The target is TsaE, the tRNA threonylcarbamoyladenosine biosynthesis protein, from Chlamydiota.

Target sequence: MNFDFENDASPLRFLTFSDEETREIGRNLGKNLKKNTIICFFGDLGAGKTTFIKGLVFGVNGFQEEEVNSPTYTYLNIYPGTIPVYHFDLYRLEHVEDFLHMGFEDYLHADGICCIEWSERISEIIPQEAMRAVLKCLDRDKREIELFLGEVK

Starting design, a nanobody numbered sequentially from its first residue: QVQLVESGGGLVQTGDSLRLSCAASGRTYILATMGWFRQAPGKERELVAAISLYIDKTYYADFAKGRFTISRDNAKNMLYLRMSSLKPEDTAVYYCAADRSEPMSPRAEDINYWGQGTQVTVSS

Folding the sequences together gives this model.
Amino acid sequence: MNFDFENDASPLRFLTFSDEETREIGRNLGKNLKKNTIICFFGDLGAGKTTFIKGLVFGVNGFQEEEVNSPTYTYLNIYPGTIPVYHFDLYRLEHVEDFLHMGFEDYLHADGICCIEWSERISEIIPQEAMRAVLKCLDRDKREIELFLGEVK
Amino acid sequence: QVQLVESGGGLVQTGDSLRLSCAASGRTYILATMGWFRQAPGKERELVAAISLYIDKTYYADFAKGRFTISRDNAKNMLYLRMSSLKPEDTAVYYCAADRSEPMSPRAEDINYWGQGTQVTVSS
Repeated sequence: MNFDFENDASPLRFLTFSDEETREIGRNLGKNLKKNTIICFFGDLGAGKTTFIKGLVFGVNGFQEEEVNSPTYTYLNIYPGTIPVYHFDLYRLEHVEDFLHMGFEDYLHADGICCIEWSERISEIIPQEAMRAVLKCLDRDKREIELFLGEVK
Repeated sequence: QVQLVESGGGLVQTGDSLRLSCAASGRTYILATMGWFRQAPGKERELVAAISLYIDKTYYADFAKGRFTISRDNAKNMLYLRMSSLKPEDTAVYYCAADRSEPMSPRAEDINYWGQGTQVTVSS
């Protein structure tokens, strides 16, 4: 008998067949997020992470999707609104200490939403309850998205 | 967890319309899709229609296309199936179903949550 614990570790799973569908999932997730939510994004280049984040930011505060881009060289973009979104891309981060020295840890508790690409670079400071989005490119226009909504005590 | 309660079944005549309702409660935020299955006597449960909770997409089995409409009221956590032009072969127990995956699996054994079912009987 397999235990089917009704915990938040079980993912929601989606197949999407266009960028618009991926953005739509992001938008609907973003509309329902609470401030101080942290979401870590996983997947290779082209898997749809930035596409999803475009939708999510719009869902949170209406910031235009076309102006959302991954901040690979600058580490952080801030999308303002009633609930701001702090969009990290830590691909170029070499040491967790650099994240801390830049004062970036403060954003995790700054009453916004944190979207983190390449969070593996700072894994020791990511809370266990953080949400995870795992994206895979299955075909030119086809993506698989798994959303792990986190554990609620 | 998630509880699903159907209502709206009954006895109707060929050509009539009927609307089924499903009230969802509990931890509904863990769901990706909802839908309807039906089971006629001596037959297996079969998918009728499904709706994504995250994408503007619906699915209909071939026998339902053009006659049935699935819809959802997000504010009330209600799922609906409006059935029109009913035929005797639509006679079945109709089950509300909910799943963590979109698209919803057509295989009943893959479905995470079930209602108790509501009987629809269509007479000649």

Every statement about binding here, like the structures themselves, rests on a computed prediction of the interface and not on a measurement.

## Step 1: Tyr29 to Lys, Tyr54 to Asp, Ser101 to Asp

Made together in the starting design, these three substitutions were predicted to impair binding severely, and the starting design remained the running best. Tyr54, in CDR2, had been the broadest contact of the three, lying against the target's Leu12, Phe14, Ile25 and Asn28, while its backbone hydrogen-bonded to Asn28. Tyr29 in CDR1 and Ser101 in CDR3 made only marginal contact. With all three changed, the model no longer settled on a reliable placement. A likely contributor is Asp54, whose small, charged side chain suits a largely greasy patch poorly, but the step cannot separate it from the other two.

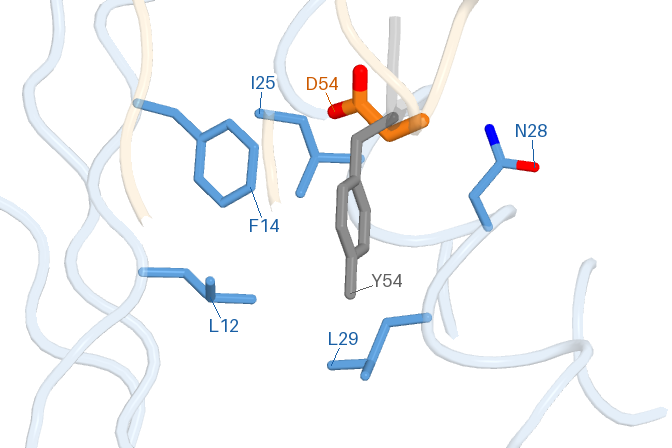
Close-up of Tyr54 to Asp, laid onto the earlier design's pose, with the old side chain in gray, the new one in orange and the target's Leu12, Phe14, Ile25, Asn28 and Leu29 in blue. These views use one predicted model apiece and draw its polar contacts as dashes; the text counts only contacts that most of the models share.

## Step 2: Tyr29 to Ser, Asp99 to Gly, Glu102 to Met

This trio, again placed in the starting design, was far less likely to bind, by the model, and was not kept. Glu102, in CDR3, had paired backbone to backbone with the target's Arg13 and Leu15 and rested on Phe14. Asp99, nearby in the same loop, had no steady contact with the target, and Tyr29 only grazed Leu12 and Leu149. No trustworthy pose came back for the variant. The old contacts do not show which substitution did the damage: Met is hydrophobic and could in principle sit well beside Phe14, so Glu102 to Met cannot be blamed from this result alone.

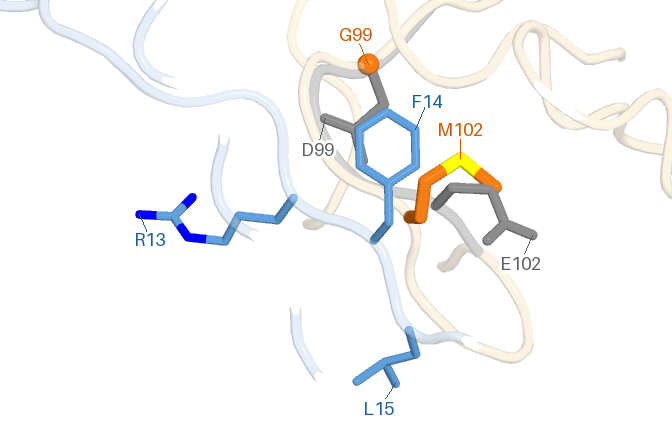
Close-up of Glu102 to Met and Asp99 to Gly, laid onto the earlier design's pose, with the target's Arg13, Phe14 and Leu15.

## Step 3: Arg27 to His, Asp56 to Asn, Lys57 to His

The combination was computed to be strongly unfavorable, so the starting design still stood. Two of the replaced residues had carried salt bridges: Arg27 in CDR1 with the target's Asp8, and Lys57 in CDR2 with Glu21. Asp56 had contributed a hydrogen bond from its own backbone to Glu24. The predicted interface lost its definition once all three were altered. His is usually mostly uncharged at neutral pH, so weaker attraction to the target's acidic residues is a reasonable inference, though the shares of the three remain unknown.

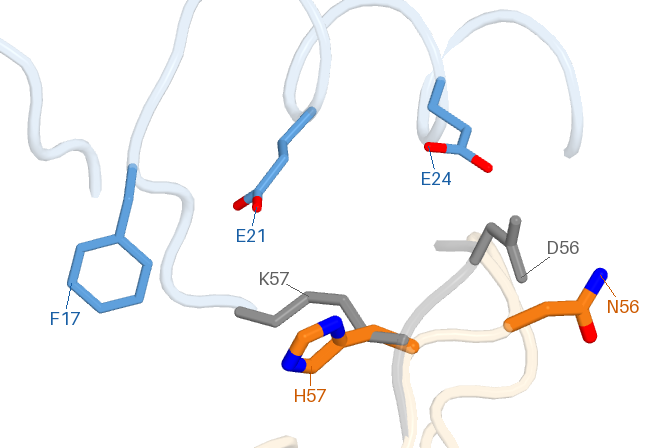
Close-up of Lys57 to His and Asp56 to Asn, laid onto the earlier design's pose, with the target's Phe17, Glu21 and Glu24.

## Step 4: Ile55 to Leu

This single substitution was predicted to improve binding, and Leu55 was carried forward in a new running best. Residue 55 lies in CDR2, against the target's Glu21, Glu24 and Ile25, and Leu kept all three contacts. The differences appeared elsewhere. Tyr29 now lay against Phe3, and its side chain hydrogen-bonded to the backbone of Asp4, while Arg27 gave up its salt bridge with Asp8. Leu and Ile are equally greasy and differ only in shape, so the local contacts do not explain the gain.

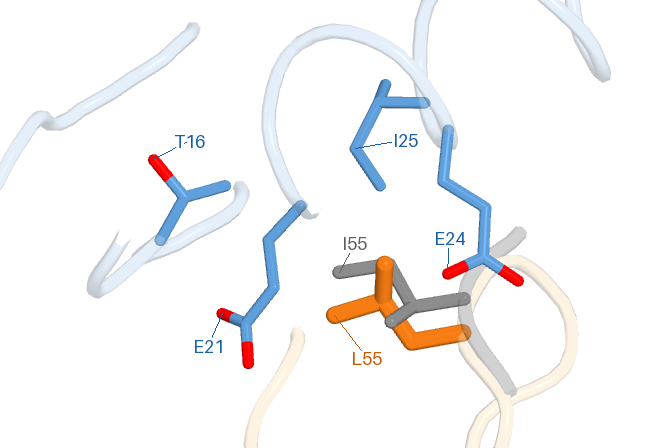
Close-up of Ile55 to Leu, with the target's Thr16, Glu21, Glu24 and Ile25.

## Step 5: Tyr113 to Trp

Here the prediction was neutral, and the running best kept its Tyr113. This residue, at the far end of CDR3, had no steady contact with the target, and neither did Trp. The pose nonetheless shifted, and Tyr29 lost its contacts with Phe3 and Asp4. Since the prediction hardly moved, those CDR1 contacts probably counted for little.

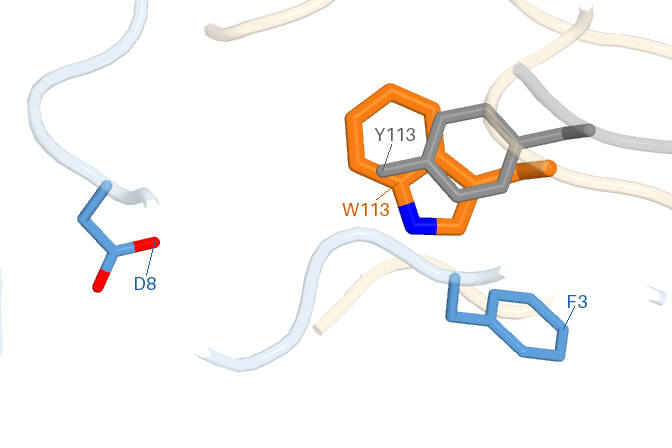
Close-up of Tyr113 to Trp, with the target's Phe3 and Asp8.

## Step 6: Ile30 to Ser, Glu102 to Ala, Pro106 to Thr

Together these were predicted to weaken binding, though without the collapse of the first three steps, and none was retained. Ile30, in CDR1, had packed against the target's Leu149; Ser30 merely brushed Leu12. Ala102 preserved the backbone pairing with Arg13 and Leu15 as well as the contact with Phe14, and position 106 in CDR3 touched nothing steadily before or after. Tyr29 also exchanged Phe3 and Asp4 for Val152. The small, polar Ser gives up greasy contact, which makes it the likeliest cause, but the grouping leaves that unproven.

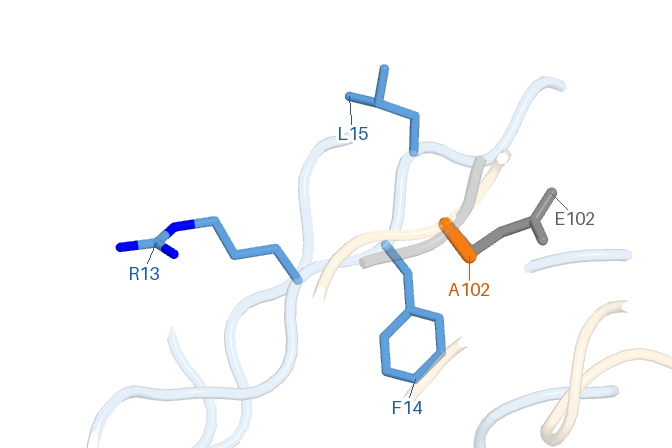
Close-up of Glu102 to Ala, with the target's Arg13, Phe14 and Leu15.

## Step 7: Lys57 to Tyr

Alone, this substitution was predicted to be highly deleterious, and Lys57 stayed. In the running best, Lys57 formed a salt bridge with the target's Glu21. Tyr has no positive charge to offer that acid, which probably explains part of the loss. It does not obviously explain why the model found no dependable pose at all.

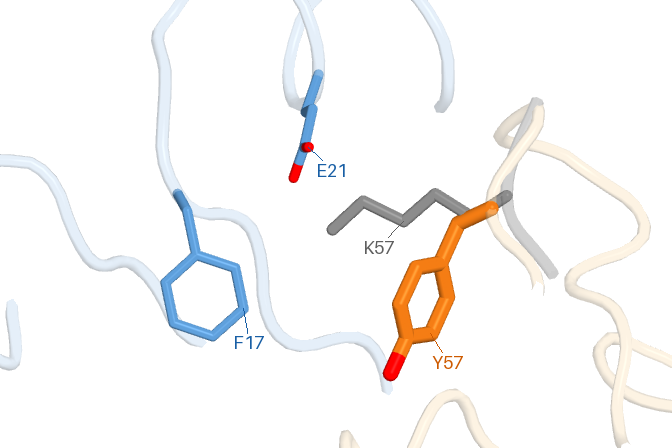
Close-up of Lys57 to Tyr, laid onto the earlier design's pose, with the target's Phe17 and Glu21.

## Step 8: Tyr54 to Met, Arg100 to Glu, Glu102 to Asp

By the model, this set was much less likely to bind, and the running best was unchanged. Tyr54 had covered the target's Leu12, Phe14, Ile25, Asn28 and Leu29. Arg100, in CDR3, had formed a salt bridge with Asp8, packed on Ser10 and Leu12, and paired through its backbone with Arg13. Glu102 had supplied the neighboring backbone pairing with Arg13 and Leu15. None of this could be confidently recovered in the variant. Reversing the charge at position 100 would set Glu near the target's Asp8, a plausible source of repulsion, but all three sites were important enough to share the blame.

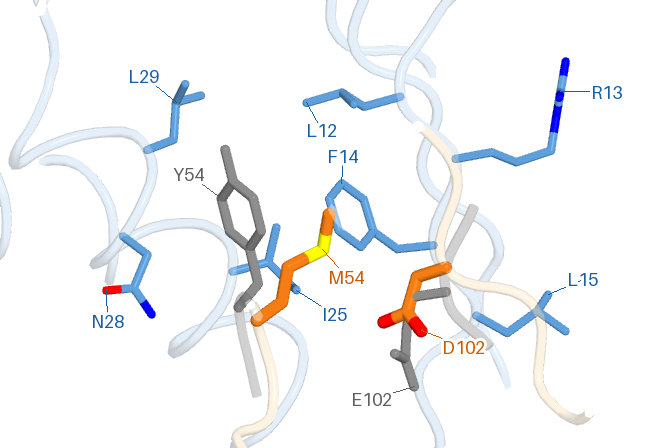
Close-up of Tyr54 to Met and Glu102 to Asp, laid onto the earlier design's pose, with the target's Leu12, Arg13, Phe14, Leu15, Ile25, Asn28 and Leu29.

## Step 9: Arg27 to Glu, Tyr29 to His, Arg100 to Ile

These substitutions were computed to be very unfavorable as a group and were dropped. In the running best, Arg27 made a salt bridge with the target's Asp4 and Arg100 made one with Asp8. Tyr29 lay against Met1, Phe3 and Asp4. The variant had no well-defined interface. Removing two positive charges, and adding a negative one, beside an acidic stretch of the target would be expected to hurt, although no single change can be held responsible.

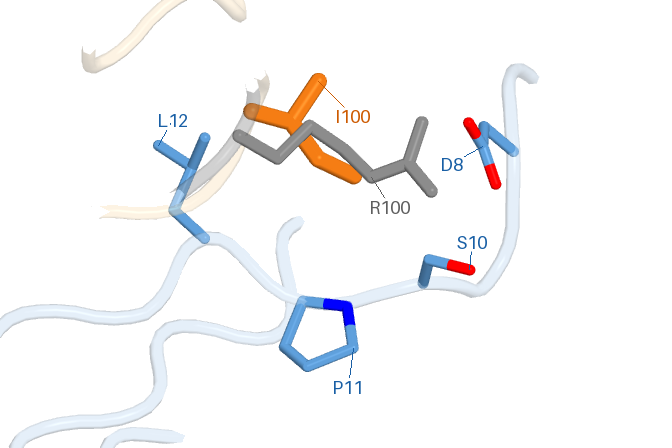
Close-up of Arg100 to Ile, laid onto the earlier design's pose, with the target's Asp8, Ser10, Pro11 and Leu12.

## Step 10: Tyr29 to Lys, Leu31 to His, Leu55 to Asn

A steep drop in predicted binding followed this trio, and the running best held. Leu55 had rested on the target's Glu21, Glu24 and Ile25, Tyr29 on Met1, Phe3 and Asp4, and Leu31 in CDR1 had just reached Leu12. The model gave no firm placement for the replacements. All three are more polar than what they replaced, so lost greasy contact is a fair suspicion, with the individual contributions unresolved.

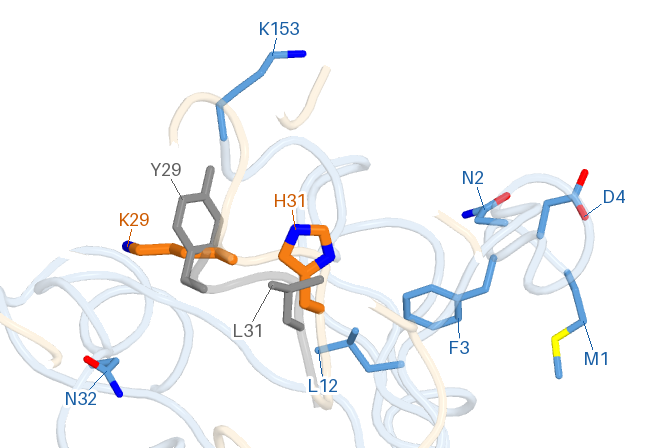
Close-up of Tyr29 to Lys and Leu31 to His, with the target's Met1, Asn2, Phe3, Asp4, Leu12, Asn32 and Lys153.

## Step 11: Asp56 to Tyr

The model scarcely distinguished this variant from the running best, which kept Asp56. Both Asp and Tyr made only slight contact with the target's Glu24. Tyr29 again let go of Phe3 and Asp4 without a predicted penalty. The side chain at 56 seems to matter little here, presumably because it engages so little of the target.

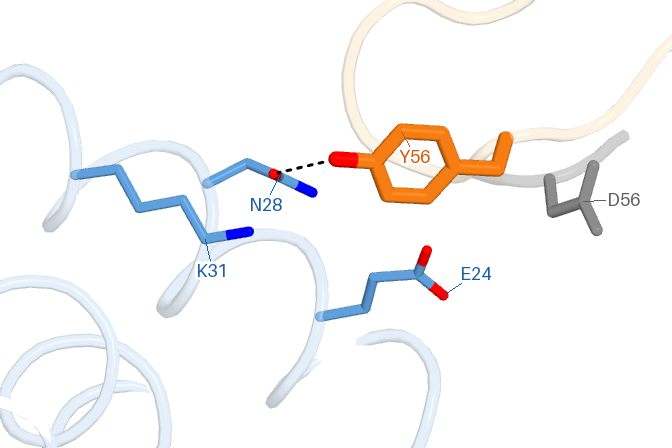
Close-up of Asp56 to Tyr, with the target's Glu24, Asn28 and Lys31.

## Step 12: Arg27 to Tyr

This too was predicted to be neutral, and Arg27 remained. Arg27 had packed on the target's Asp4 and formed a salt bridge with it; Tyr27 lay against Val152 instead, and Tyr29 lost its contacts with Phe3 and Asp4. A greasy contact may have compensated for the missing charge pair.

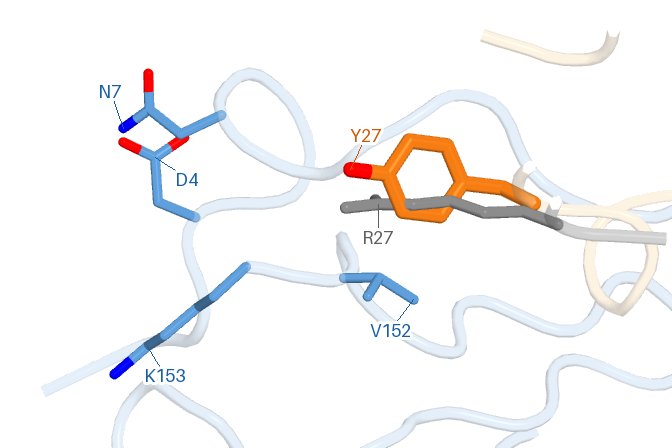
Close-up of Arg27 to Tyr, with the target's Asp4, Asn7, Val152 and Lys153.

## Step 13: Tyr54 to Trp

This substitution was predicted to strengthen binding, and Trp54 joined Leu55 in the running best. Trp preserved every contact Tyr54 had made, with the target's Leu12, Phe14, Ile25, Asn28 and Leu29 and the backbone hydrogen bond to Asn28, and it added Leu147. Elsewhere, Arg27 gained a salt bridge with Glu151 while Tyr29 lost Phe3 and Asp4. The likely reason for the gain is that the larger aromatic surface covers more of this greasy patch.

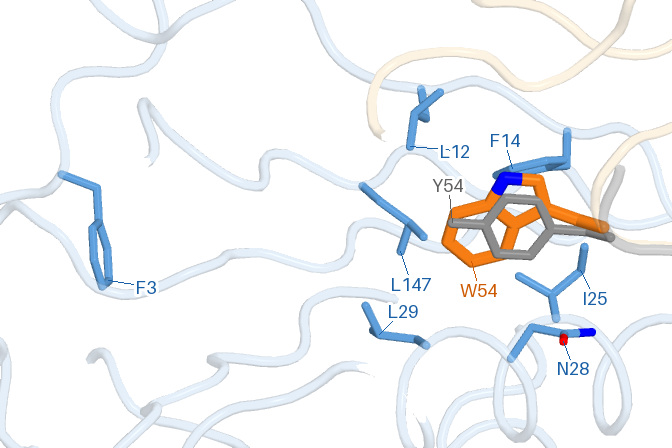
Close-up of Tyr54 to Trp, with the target's Phe3, Leu12, Phe14, Ile25, Asn28, Leu29 and Leu147.

## Step 14: Leu55 to Ile, Glu102 to Met, Pro106 to Ser

As a set, these were predicted to be beneficial, and all three entered the running best alongside Trp54. Ile55, the original residue, touched the same Glu21, Glu24 and Ile25 as Leu. Met102 kept the backbone pairing with Arg13 and Leu15 and the contact with Phe14, and reached Ile25 as well. Ser106 still had no steady contact. Asp56 regained its backbone hydrogen bond to Glu24, and Arg27 lost its salt bridge with Glu151. The added hydrophobic contact from Met102 is the most visible candidate for the gain, but it was not tested alone.

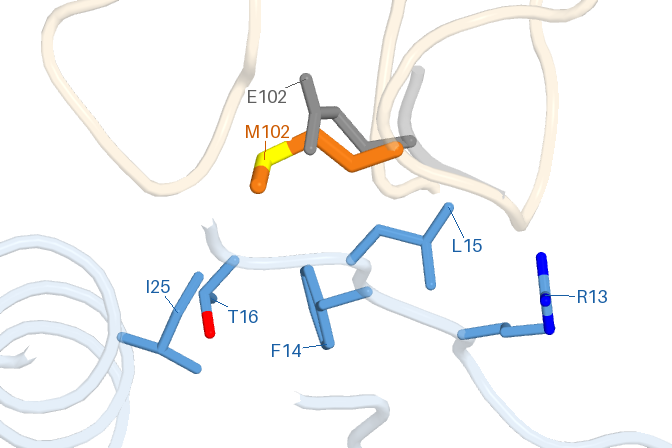
Close-up of Glu102 to Met, with the target's Arg13, Phe14, Leu15, Thr16 and Ile25.

## Step 15: Leu53 to Thr

The prediction barely changed, and Leu53 was kept. Residue 53, in CDR2, made only glancing contact with the target's Asn28, whether Leu or Thr. With so little contact to lose, indifference to the side chain is unsurprising.

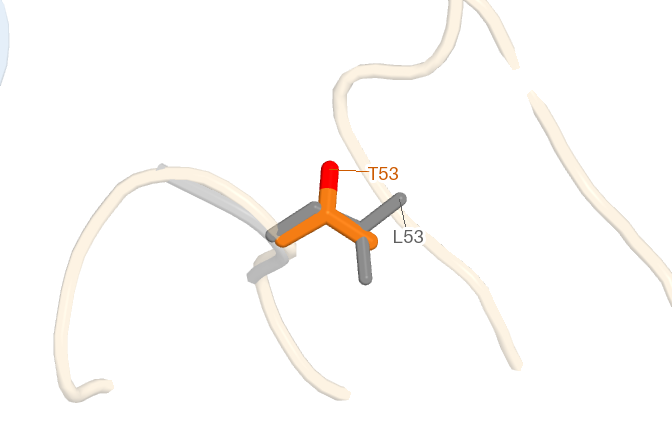
Close-up of Leu53 to Thr, where no target residue is close enough to be drawn.

## Step 16: Lys57 to Ile

This substitution was less likely to bind, by the model, so Lys57 was retained. Ile57 still packed on the target's Glu21, but the salt bridge was gone. An uncharged side chain probably serves poorly beside that acid.

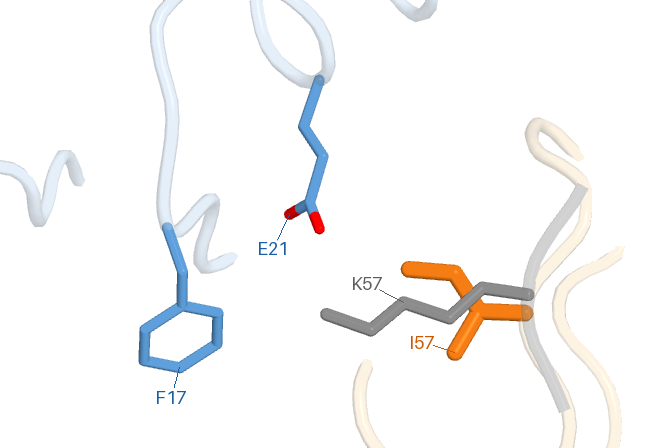
Close-up of Lys57 to Ile, with the target's Phe17 and Glu21.

## The final design

The overall best was the design from step 14. It differed from the start by Trp54, Met102 and Ser106, with Ile55 back in its original place, and was predicted to bind far better than the starting design.

Final design: QVQLVESGGGLVQTGDSLRLSCAASGRTYILATMGWFRQAPGKERELVAAISLWIDKTYYADFAKGRFTISRDNAKNMLYLRMSSLKPEDTAVYYCAADRSMPMSSRAEDINYWGQGTQVTVSS

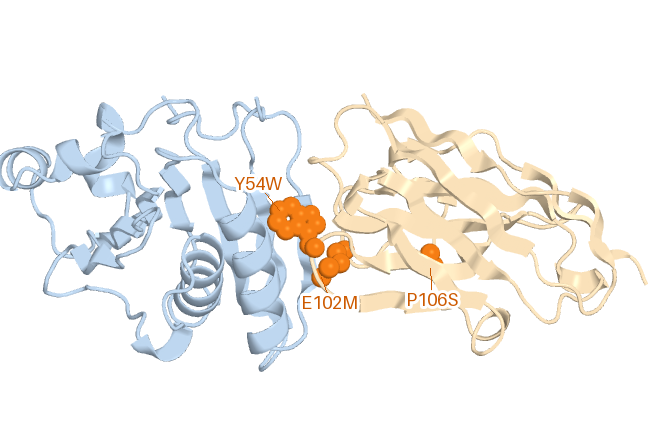
The whole final complex, with the target in pale blue, the binder in pale orange and the side chains that differ from the start shown as orange spheres.

## What this target wants from a binder

The predictions favor a large aromatic residue at binder position 54, over the target's Leu12, Phe14, Ile25, Leu29 and Leu147. Tyr served and Trp did better, while Asp and Met appeared only in failed groups. Position 55 favors a branched greasy side chain against Glu21, Glu24 and Ile25. Leu improved on Ile when tested alone, yet Ile returned in a favorable set, so the choice between them is open; Asn occurred only in a failed group.

Position 57 calls for Lys, facing the target's Glu21. Tyr and Ile each impaired predicted binding on their own. At position 100, Arg is the safer choice near Ser10 and Arg13, since Glu and Ile both belonged to failed groups.

At position 102, the backbone pairing with Arg13 and Leu15 persisted with Glu, Ala or Met. Met looks promising beside Phe14 and Ile25, but it featured in one failed group as well as the favorable one. Ile at position 30 is probably worth keeping for its greasy contact.

Positions 27, 53, 56 and 113 each tolerated the one substitution tested alone, so they offer room for change. Position 29 is less clear: its contacts came and went without consistent effect, but Lys, Ser and His there all came in failed groups. What the predictions advise against is polar or acidic side chains on the greasy patch, loss of the positive charge facing Glu21, and several simultaneous changes at the main contact positions.